# Fitting a helical minibinder to 8-oxo-dGTP diphosphatase

The target, 8-oxo-dGTP diphosphatase from Actinomycetota: MESVVAGVLLRAGREVLLARRSTTHAGFWEFPGGLVEPNELPEQAIIREFHEEFLVDVRVLRKVDFTYALSIERELHFFLLSAEHDPQVTHHSHDQIAWITEQSILPGDVLPADLAALPVIWQALVDVV

The starting 85-residue binder: QEEEEEEEEAEEIIEQFRRYLRMGRKYFKRRLRERRERGGNAEEAEEEVRRAFQNFIRQLMKQFRVYARRQGVGDVPRLMKAALQ

Backbone model:
């Protein structure tokens, strides 16, 4: 079983970050993340991914109570994140970012796993005081 | 009175479900085309895409049912099944 992690970077006003892929599945929006590497914890992985992709140091607030089976061998886990400063697009794997709220029209086509996560994510934000 | 407010909330939840369902369908149709264009014997790869789509539908319905219940809205499961048609 391989673990894939995604980060839900939270900003004031209950805004969360989506990023548009520019490599594989170009043009689709997602919560950014990647594979957990050998000898790496899931929380370490998502912190590393956000530093690499957006030049931002994030803190893990908590794990979202939702797991998505990408395949029989891969599971996707979601983490709520915070940061002290705004992310920067590096154009490594993503070419645009958008901040969305529960009421927002989505910025474009979103990958299926992230679509399925949104109702859970919106509820998780209500719990953050 | 409360029934009218609940019905309006249910309609909003169903419309959001339909929107996400359409986005997901668009993605899986693209994936199926890509697997067919891989050439030759692609039947196993296509079945993998179909299973992934079924999983997406199952998860989407599950999460919207949970969300609706937490909002105090009833009868959403029946309306979501109808929207799949």
């Amino acid at each position: 079983m391989e673990s894939v992690v995604a980060g839900v970077l939270l900003r004031a006003g209950r805004e969360v970050l989506l990023a548009r892929r520019s490599t594989t599945h170009a043009g689709f929006w997602e919560f950014p993340g990647g594979l957990v590497e050998p000898n790496e914890l899931p929380e370490q992985a998502i912190i590393r991914e956000f530093h690499e992709e957006f030049l931002v140091d994030v803190r893990v607030l908590r794990k979202v109570d939702f797991t998505y089976a990408l395949s029989i061998e891969r599971e996707l886990h979601f983490f709520l994140l915070s940061a002290e400063h705004d992310p920067q697009v590096t154009h490594h794997s993503h070419d645009q970012i958008a901040w969305i709220t529960e009421q927002s029209i989505l910025p474009g086509d979103v990958l299926p796993a992230d679509l399925a996560a949104l109702p859970v994510i919106w509820q998780a934000l209500v719990d953050v005081v | 009175q409360e029934e009218e407010e609940e019905e309006e909330e249910a309609e909003e939840i169903i419309e959001q479900f339909r929107r996400y369902l359409r986005m997901g369908r668009k993605y899986f149709k693209r994936r199926l085309r890509e697997r067919r264009e891989r050439g030759g014997n692609a039947e196993e790869a296509e079945e993998e895409v179909r299973r992934a789509f079924q999983n997406f539908i199952r998860q989407l319905m599950k999460q919207f049912r949970v969300y609706a219940r937490r909002q105090g809205v009833g009868d959403v499961p029946r309306l979501m099944k109808a929207a799949l048609q």

Binder helix 1 lies against target Leu106, Pro112 and Leu115, reaching target His25, Phe28 and Asp109. Helix 2 runs from target Tyr68 and Ala69, on a strand, past target Pro119 to target Glu102.

All structures and binding outcomes here are computer predictions, not measurements. Each design modifies the best one so far, called the reference. Residues belong to the binder unless identified as the target's.

## The contacts around target Leu115

Q: Relative to the starting reference, is M23A+F28Y+R36I+E47R a tighter or a looser binder?

A: Much looser, by prediction. Met23 touches target Leu106 and Leu115, whereas Ala23 reaches only the latter. Tyr28 keeps the contact with target Pro112, and positions 36 and 47 have no steady partner. The binder shifts, and Asn55 loses its hydrogen bond to the target's Ala69 backbone. Poorer packing at 23 may be responsible.

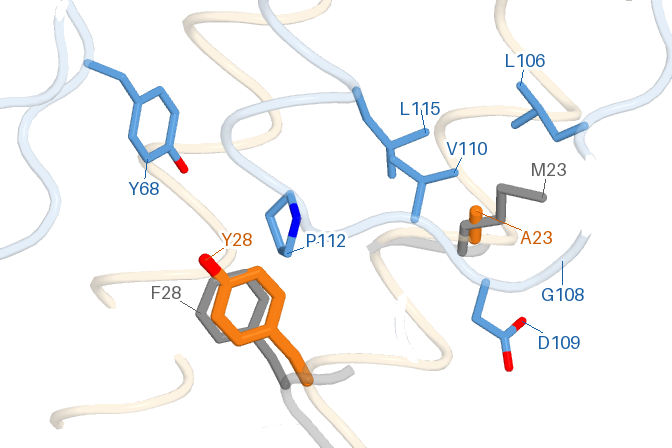
M23A+F28Y near target Leu106, Pro112 and Leu115, with old side chains gray, new ones orange and target residues blue. Here and below, any dashes link polar atoms that lie close in one sampled model; the text counts only contacts that most of the models share.

Q: Does M23F+F56Y strengthen or weaken the complex?

A: It is predicted to weaken it greatly. Met23 and Phe56 both rest against target Leu115, but the variant cannot be placed reliably. Extra bulk or a hydroxyl may suit this nonpolar patch poorly.

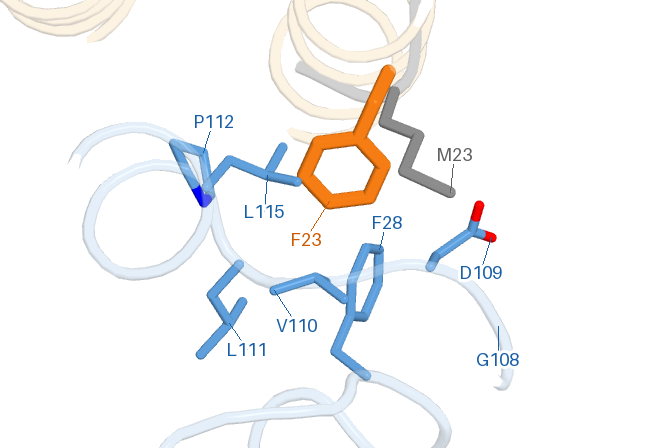
M23F overlaid on the reference pose, near target Val110 and Leu115.

Q: How should M23W+F64I rank against the reference?

A: Far below it in predicted binding. The substitutions alter the packing against target Leu106 and Leu115 (Met23) and target Pro119 (Phe64), and no convincing arrangement emerges. Tryptophan may be too large here.

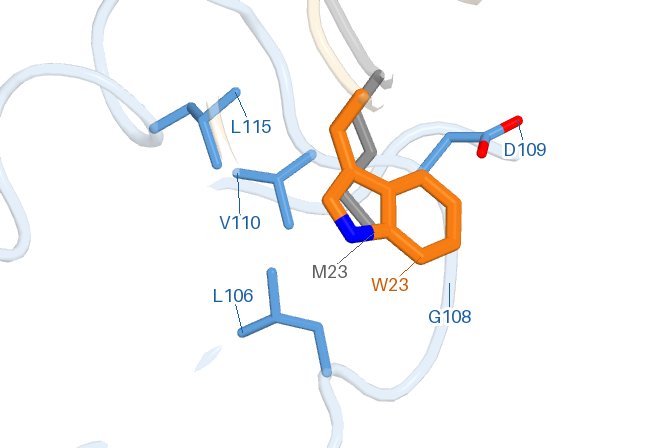
M23W beside target Leu106 and Leu115.

Q: Please excuse the basic question, but what does Y20L+M23W+R30L+A52G do to affinity?

A: It sharply reduces predicted affinity, leaving the binding mode uncertain. In the reference, Tyr20 covers target Leu106, Leu115 and Leu118, Arg30 meets target Phe28, and Ala52 grazes target Tyr68. A ring at 23 is again a suspect, though not the only one.

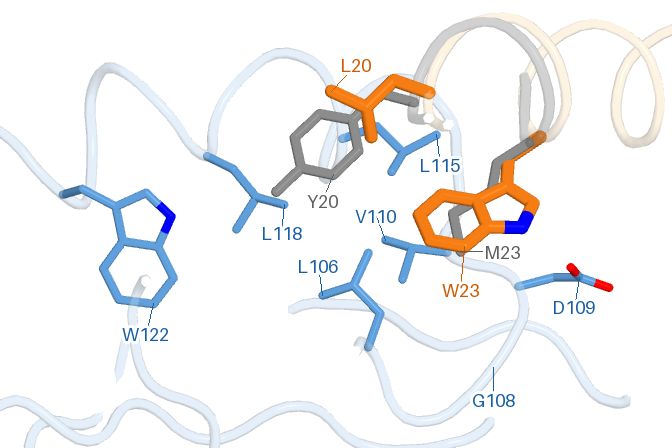
Y20L+M23W near target Leu106, Leu115 and Leu118.

## Target His25 and the neighbouring contacts

Q: Is R31W+L60Y a tighter or a looser binder than the reference?

A: Much looser, as modelled. Trp31 gives up Arg31's contact with target His25. Leu60 only brushes target Leu115 and Ala116, while Tyr60 presses against that alanine, possibly crowding the interface.

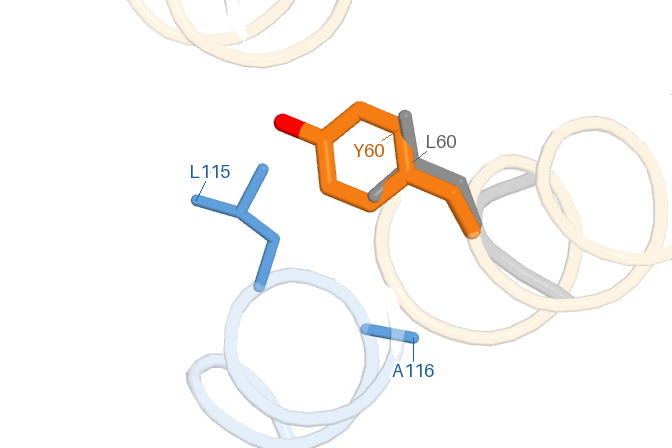
L60Y beside target Leu115 and Ala116.

Q: Does M23I+R31T strengthen or weaken the complex?

A: It strengthens the predicted complex, and this design becomes the reference. Ile23 keeps target Leu115 and trades target Leu106 for Asp109, so a compact, branched side chain may fit well. Thr31 hardly reaches target His25, suggesting that the previous design suffers from more than losing that contact. Neither substitution can be credited alone.

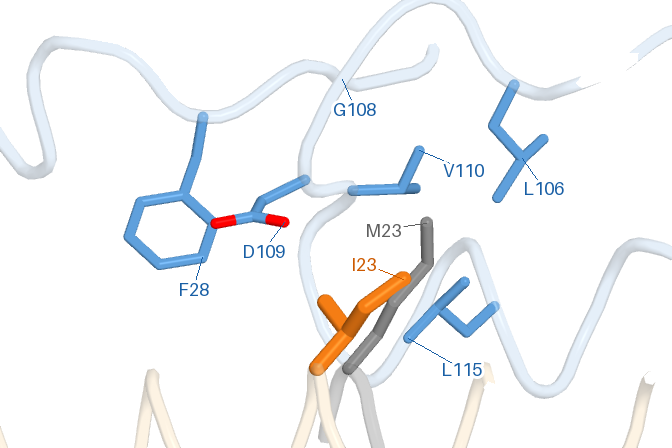
M23I among target Leu106, Asp109 and Leu115.

Q: Where should Y27S+R30Q rank against the reference?

A: Far below it in computed binding. Tyr27 hydrogen-bonds to target His25 and lies against target His25, Phe28, Leu111 and Pro112. Serine retains only target Phe28 and Pro112. Gln30 still meets target Phe28 but lacks Arg30's hydrogen bond to the target's Ala26 backbone. Removing the ring plausibly leaves a gap.

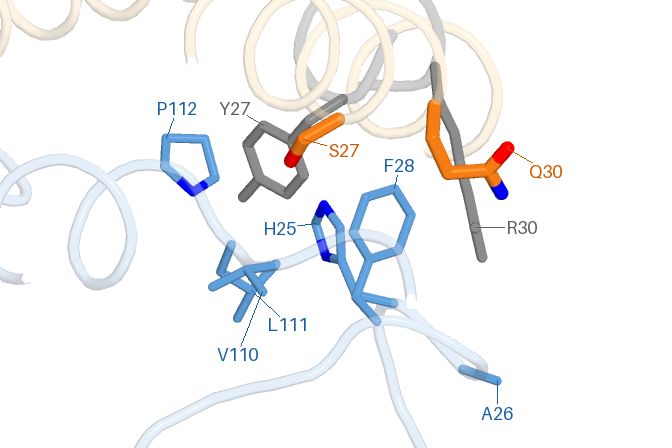
Y27S+R30Q near target His25, Ala26, Phe28 and Pro112.

## Along the target helix bearing Pro119

Q: What does I23V+Y67G do to affinity?

A: It reduces predicted affinity. Val23 keeps the partners of Ile23, but Gly67 loses Tyr67's hydrogen bond to target Glu102 and its contact with target Pro119. Glycine also tends to destabilize helices, making it the likelier cause.

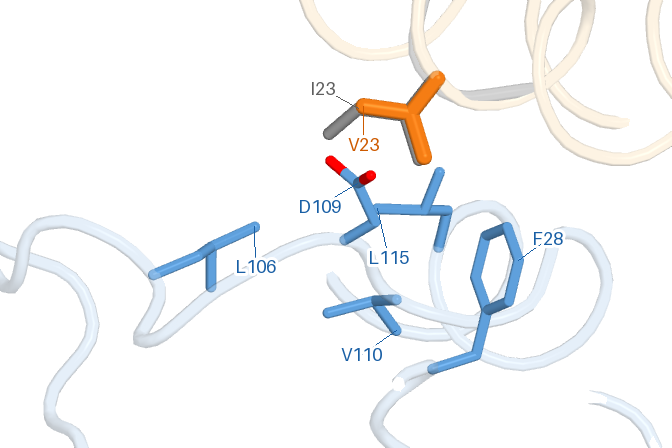
I23V beside target Asp109 and Leu115.

Q: Does Y20W+R51Q+N55D+F56Y bind more tightly or more loosely than the reference?

A: Much more loosely, by prediction. Trp20 exchanges target Leu106 for Pro119, which Phe64 and Tyr67 no longer touch. Asp55 loses the bond to the target's Ala69 backbone, perhaps because it lacks asparagine's side-chain donor. Tyr56 loses target Leu115, and position 51 stays out of contact. A new hydrogen bond from Arg70 to target Gln123 evidently cannot compensate.

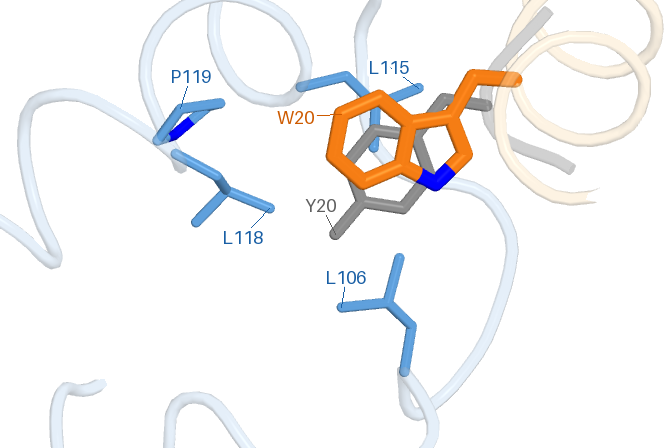
Y20W near target Leu106, Leu118 and Pro119.

Q: Does Y20M+Y27Q+Q59L+R70Q strengthen or weaken the complex?

A: It is expected to weaken it severely. Two broadly packed tyrosines are replaced, along with the side chains touching target Tyr68 (Gln59) and target Gln123 (Arg70). Without a trustworthy structure, the cause remains unresolved.

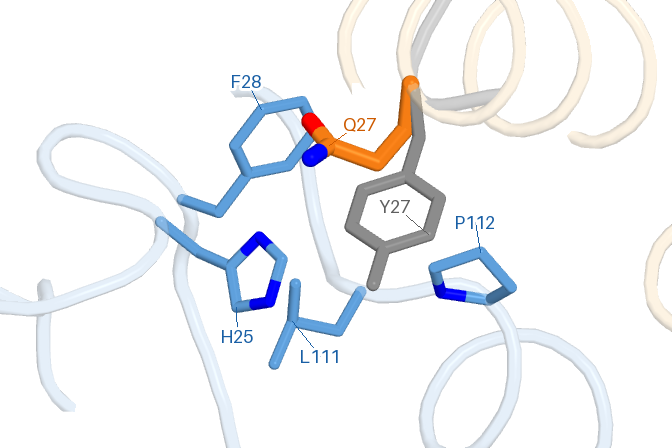
Y27Q overlaid on the reference pose, near target His25, Phe28 and Pro112.

Q: How should Q63F+R70G be ranked against the reference?

A: Far below it in modelled binding, with no dependable placement. Gln63 sits among target Phe66, Pro119 and Val120, where a rigid ring may not fit despite the nonpolar surroundings. Gly70 also removes the side chain that meets target Gln123.

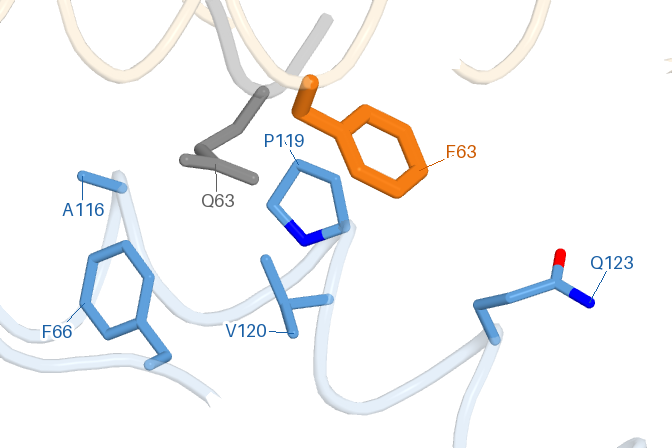
Q63F among target Phe66, Pro119 and Val120.

Q: What happens to affinity with Q63R+F64R?

A: Predicted affinity falls. Arg63 keeps the partners of Gln63, and Arg64 still touches target Pro119, so the contacts do not explain the drop. Placing charges against nonpolar surface may be costly.

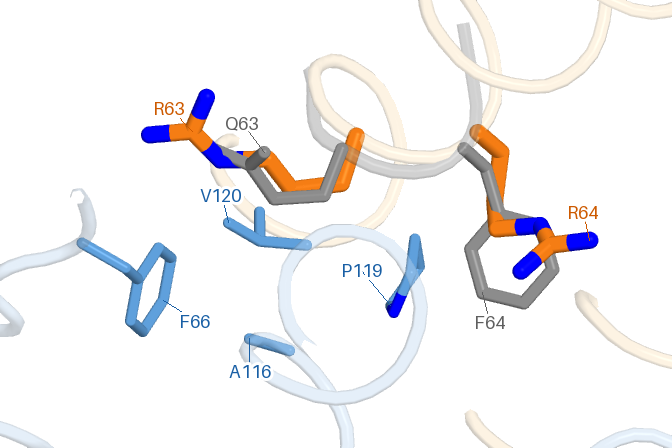
Q63R+F64R near target Phe66, Pro119 and Val120.

## The target's strand edge and loops

Q: Is F28W+N55T+F56L+Q59K a tighter or a looser binder than the reference?

A: It is predicted to be much looser, and its position is uncertain. In the reference, binder Phe28 and Phe56 share target Pro112, while Asn55 and Gln59 hold target Ala69 and Tyr68. Disturbing both patches together may be too much.

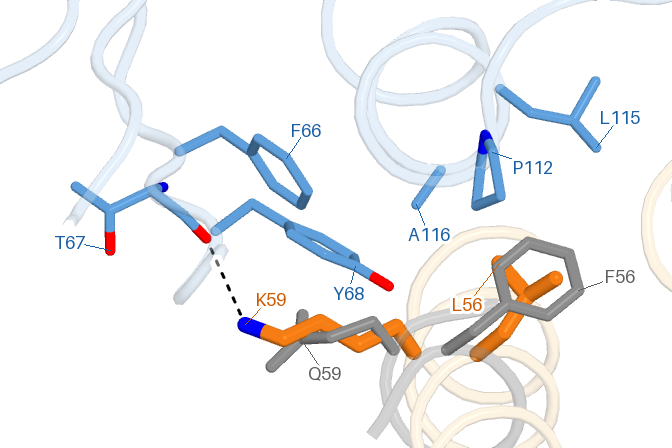
F56L+Q59K near target Tyr68, Pro112 and Leu115.

Q: Does Y27F+R51Y+F56Y+L60V strengthen or weaken the complex?

A: It greatly weakens the computed complex. Phe27 preserves the ring's packing but cannot hydrogen-bond to target His25. Tyr51 gains target Ile72, Val60 only skims target Ala116, and Tyr56 again loses target Leu115. Tyr20 also leaves target Leu106 and Leu118, and Phe64 leaves target Pro119. The lost packing seems to outweigh new hydrogen bonds from Tyr20 and Arg70.

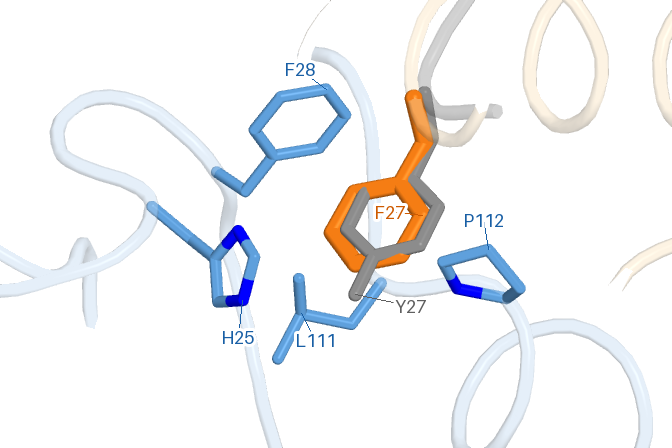
Y27F beside target His25, Phe28 and Pro112.

Q: How should K26R+A42P+A52E+Q71R rank against the reference?

A: Above it in predicted binding, so it becomes the reference. Gln71 has no steady partner, whereas Arg71 forms a salt bridge with target Glu102. Arg26 keeps Lys26's bridge to target Asp109, though not its packing. Glu52 lightly touches target Tyr68, Leu70 and Ser71, and Pro42 makes no lasting contact. The added bridge is a plausible cause, but is not tested alone.

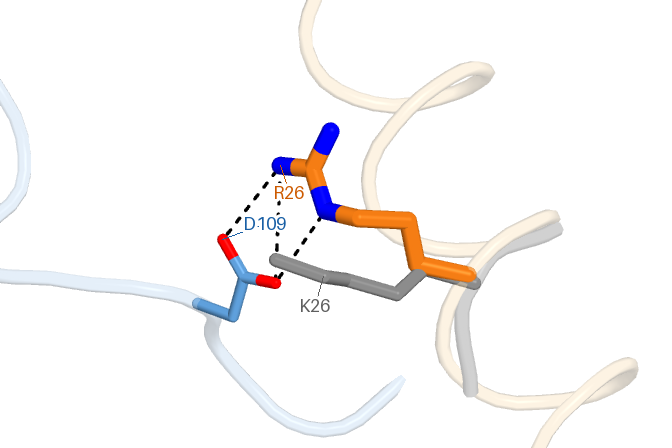
K26R beside target Asp109.

Q: Another basic question: what does I23M+Y27W+R30F+N55H do to affinity?

A: It leaves predicted affinity about the same, and the reference stands. Trp27 keeps target Phe28 and Pro112 but loses target His25 and Leu111. Phe30 trades the bond to target Ala26 for packing against target His25, and binder Phe28 loses target Pro112. Met23 regains target Leu106, while His55 keeps the backbone bond and adds packing against target Tyr68 and Ala69. Gains and losses may cancel.

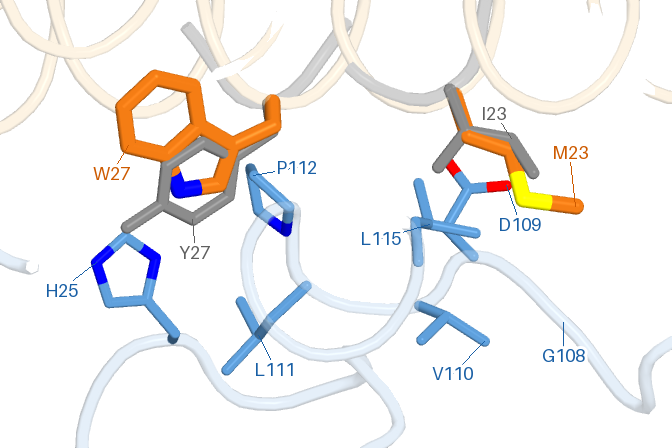
I23M+Y27W near target His25, Asp109, Pro112 and Leu115.

## The whole interface

The best design carries M23I+K26R+R31T+A42P+A52E+Q71R. Its interface is confidently modelled, and it is predicted to bind far better than the start.

Its sequence: QEEEEEEEEAEEIIEQFRRYLRIGRRYFKRTLRERRERGGNPEEAEEEVRREFQNFIRQLMKQFRVYARRRGVGDVPRLMKAALQ

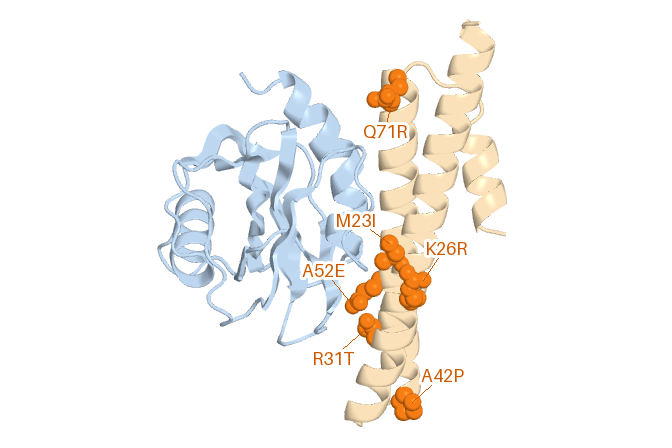
The final complex, with the target pale blue, the binder pale orange and the substituted side chains as orange spheres.

The predictions favor a nonpolar core over target Pro112, Leu115 and Pro119: aromatics at binder positions 20, 28, 56 and 64, and a medium-sized side chain such as isoleucine or methionine at 23. Position 27 appears to want a ring, with tyrosine retained and tryptophan tolerated in one combination.

Around that core, they favor a hydrogen-bond donor at 55 for the target's Ala69 backbone, glutamines at 59 and 63, tyrosine at 67, and positive charges at 26 and 71 facing target Asp109 and Glu102.

They disfavor designs with alanine or aromatics at 23, tyrosine at 56 or 60, phenylalanine at 63, paired arginines at 63 and 64, or glycine at 67 or 70. Because every design combines substitutions, each of these preferences is an inference.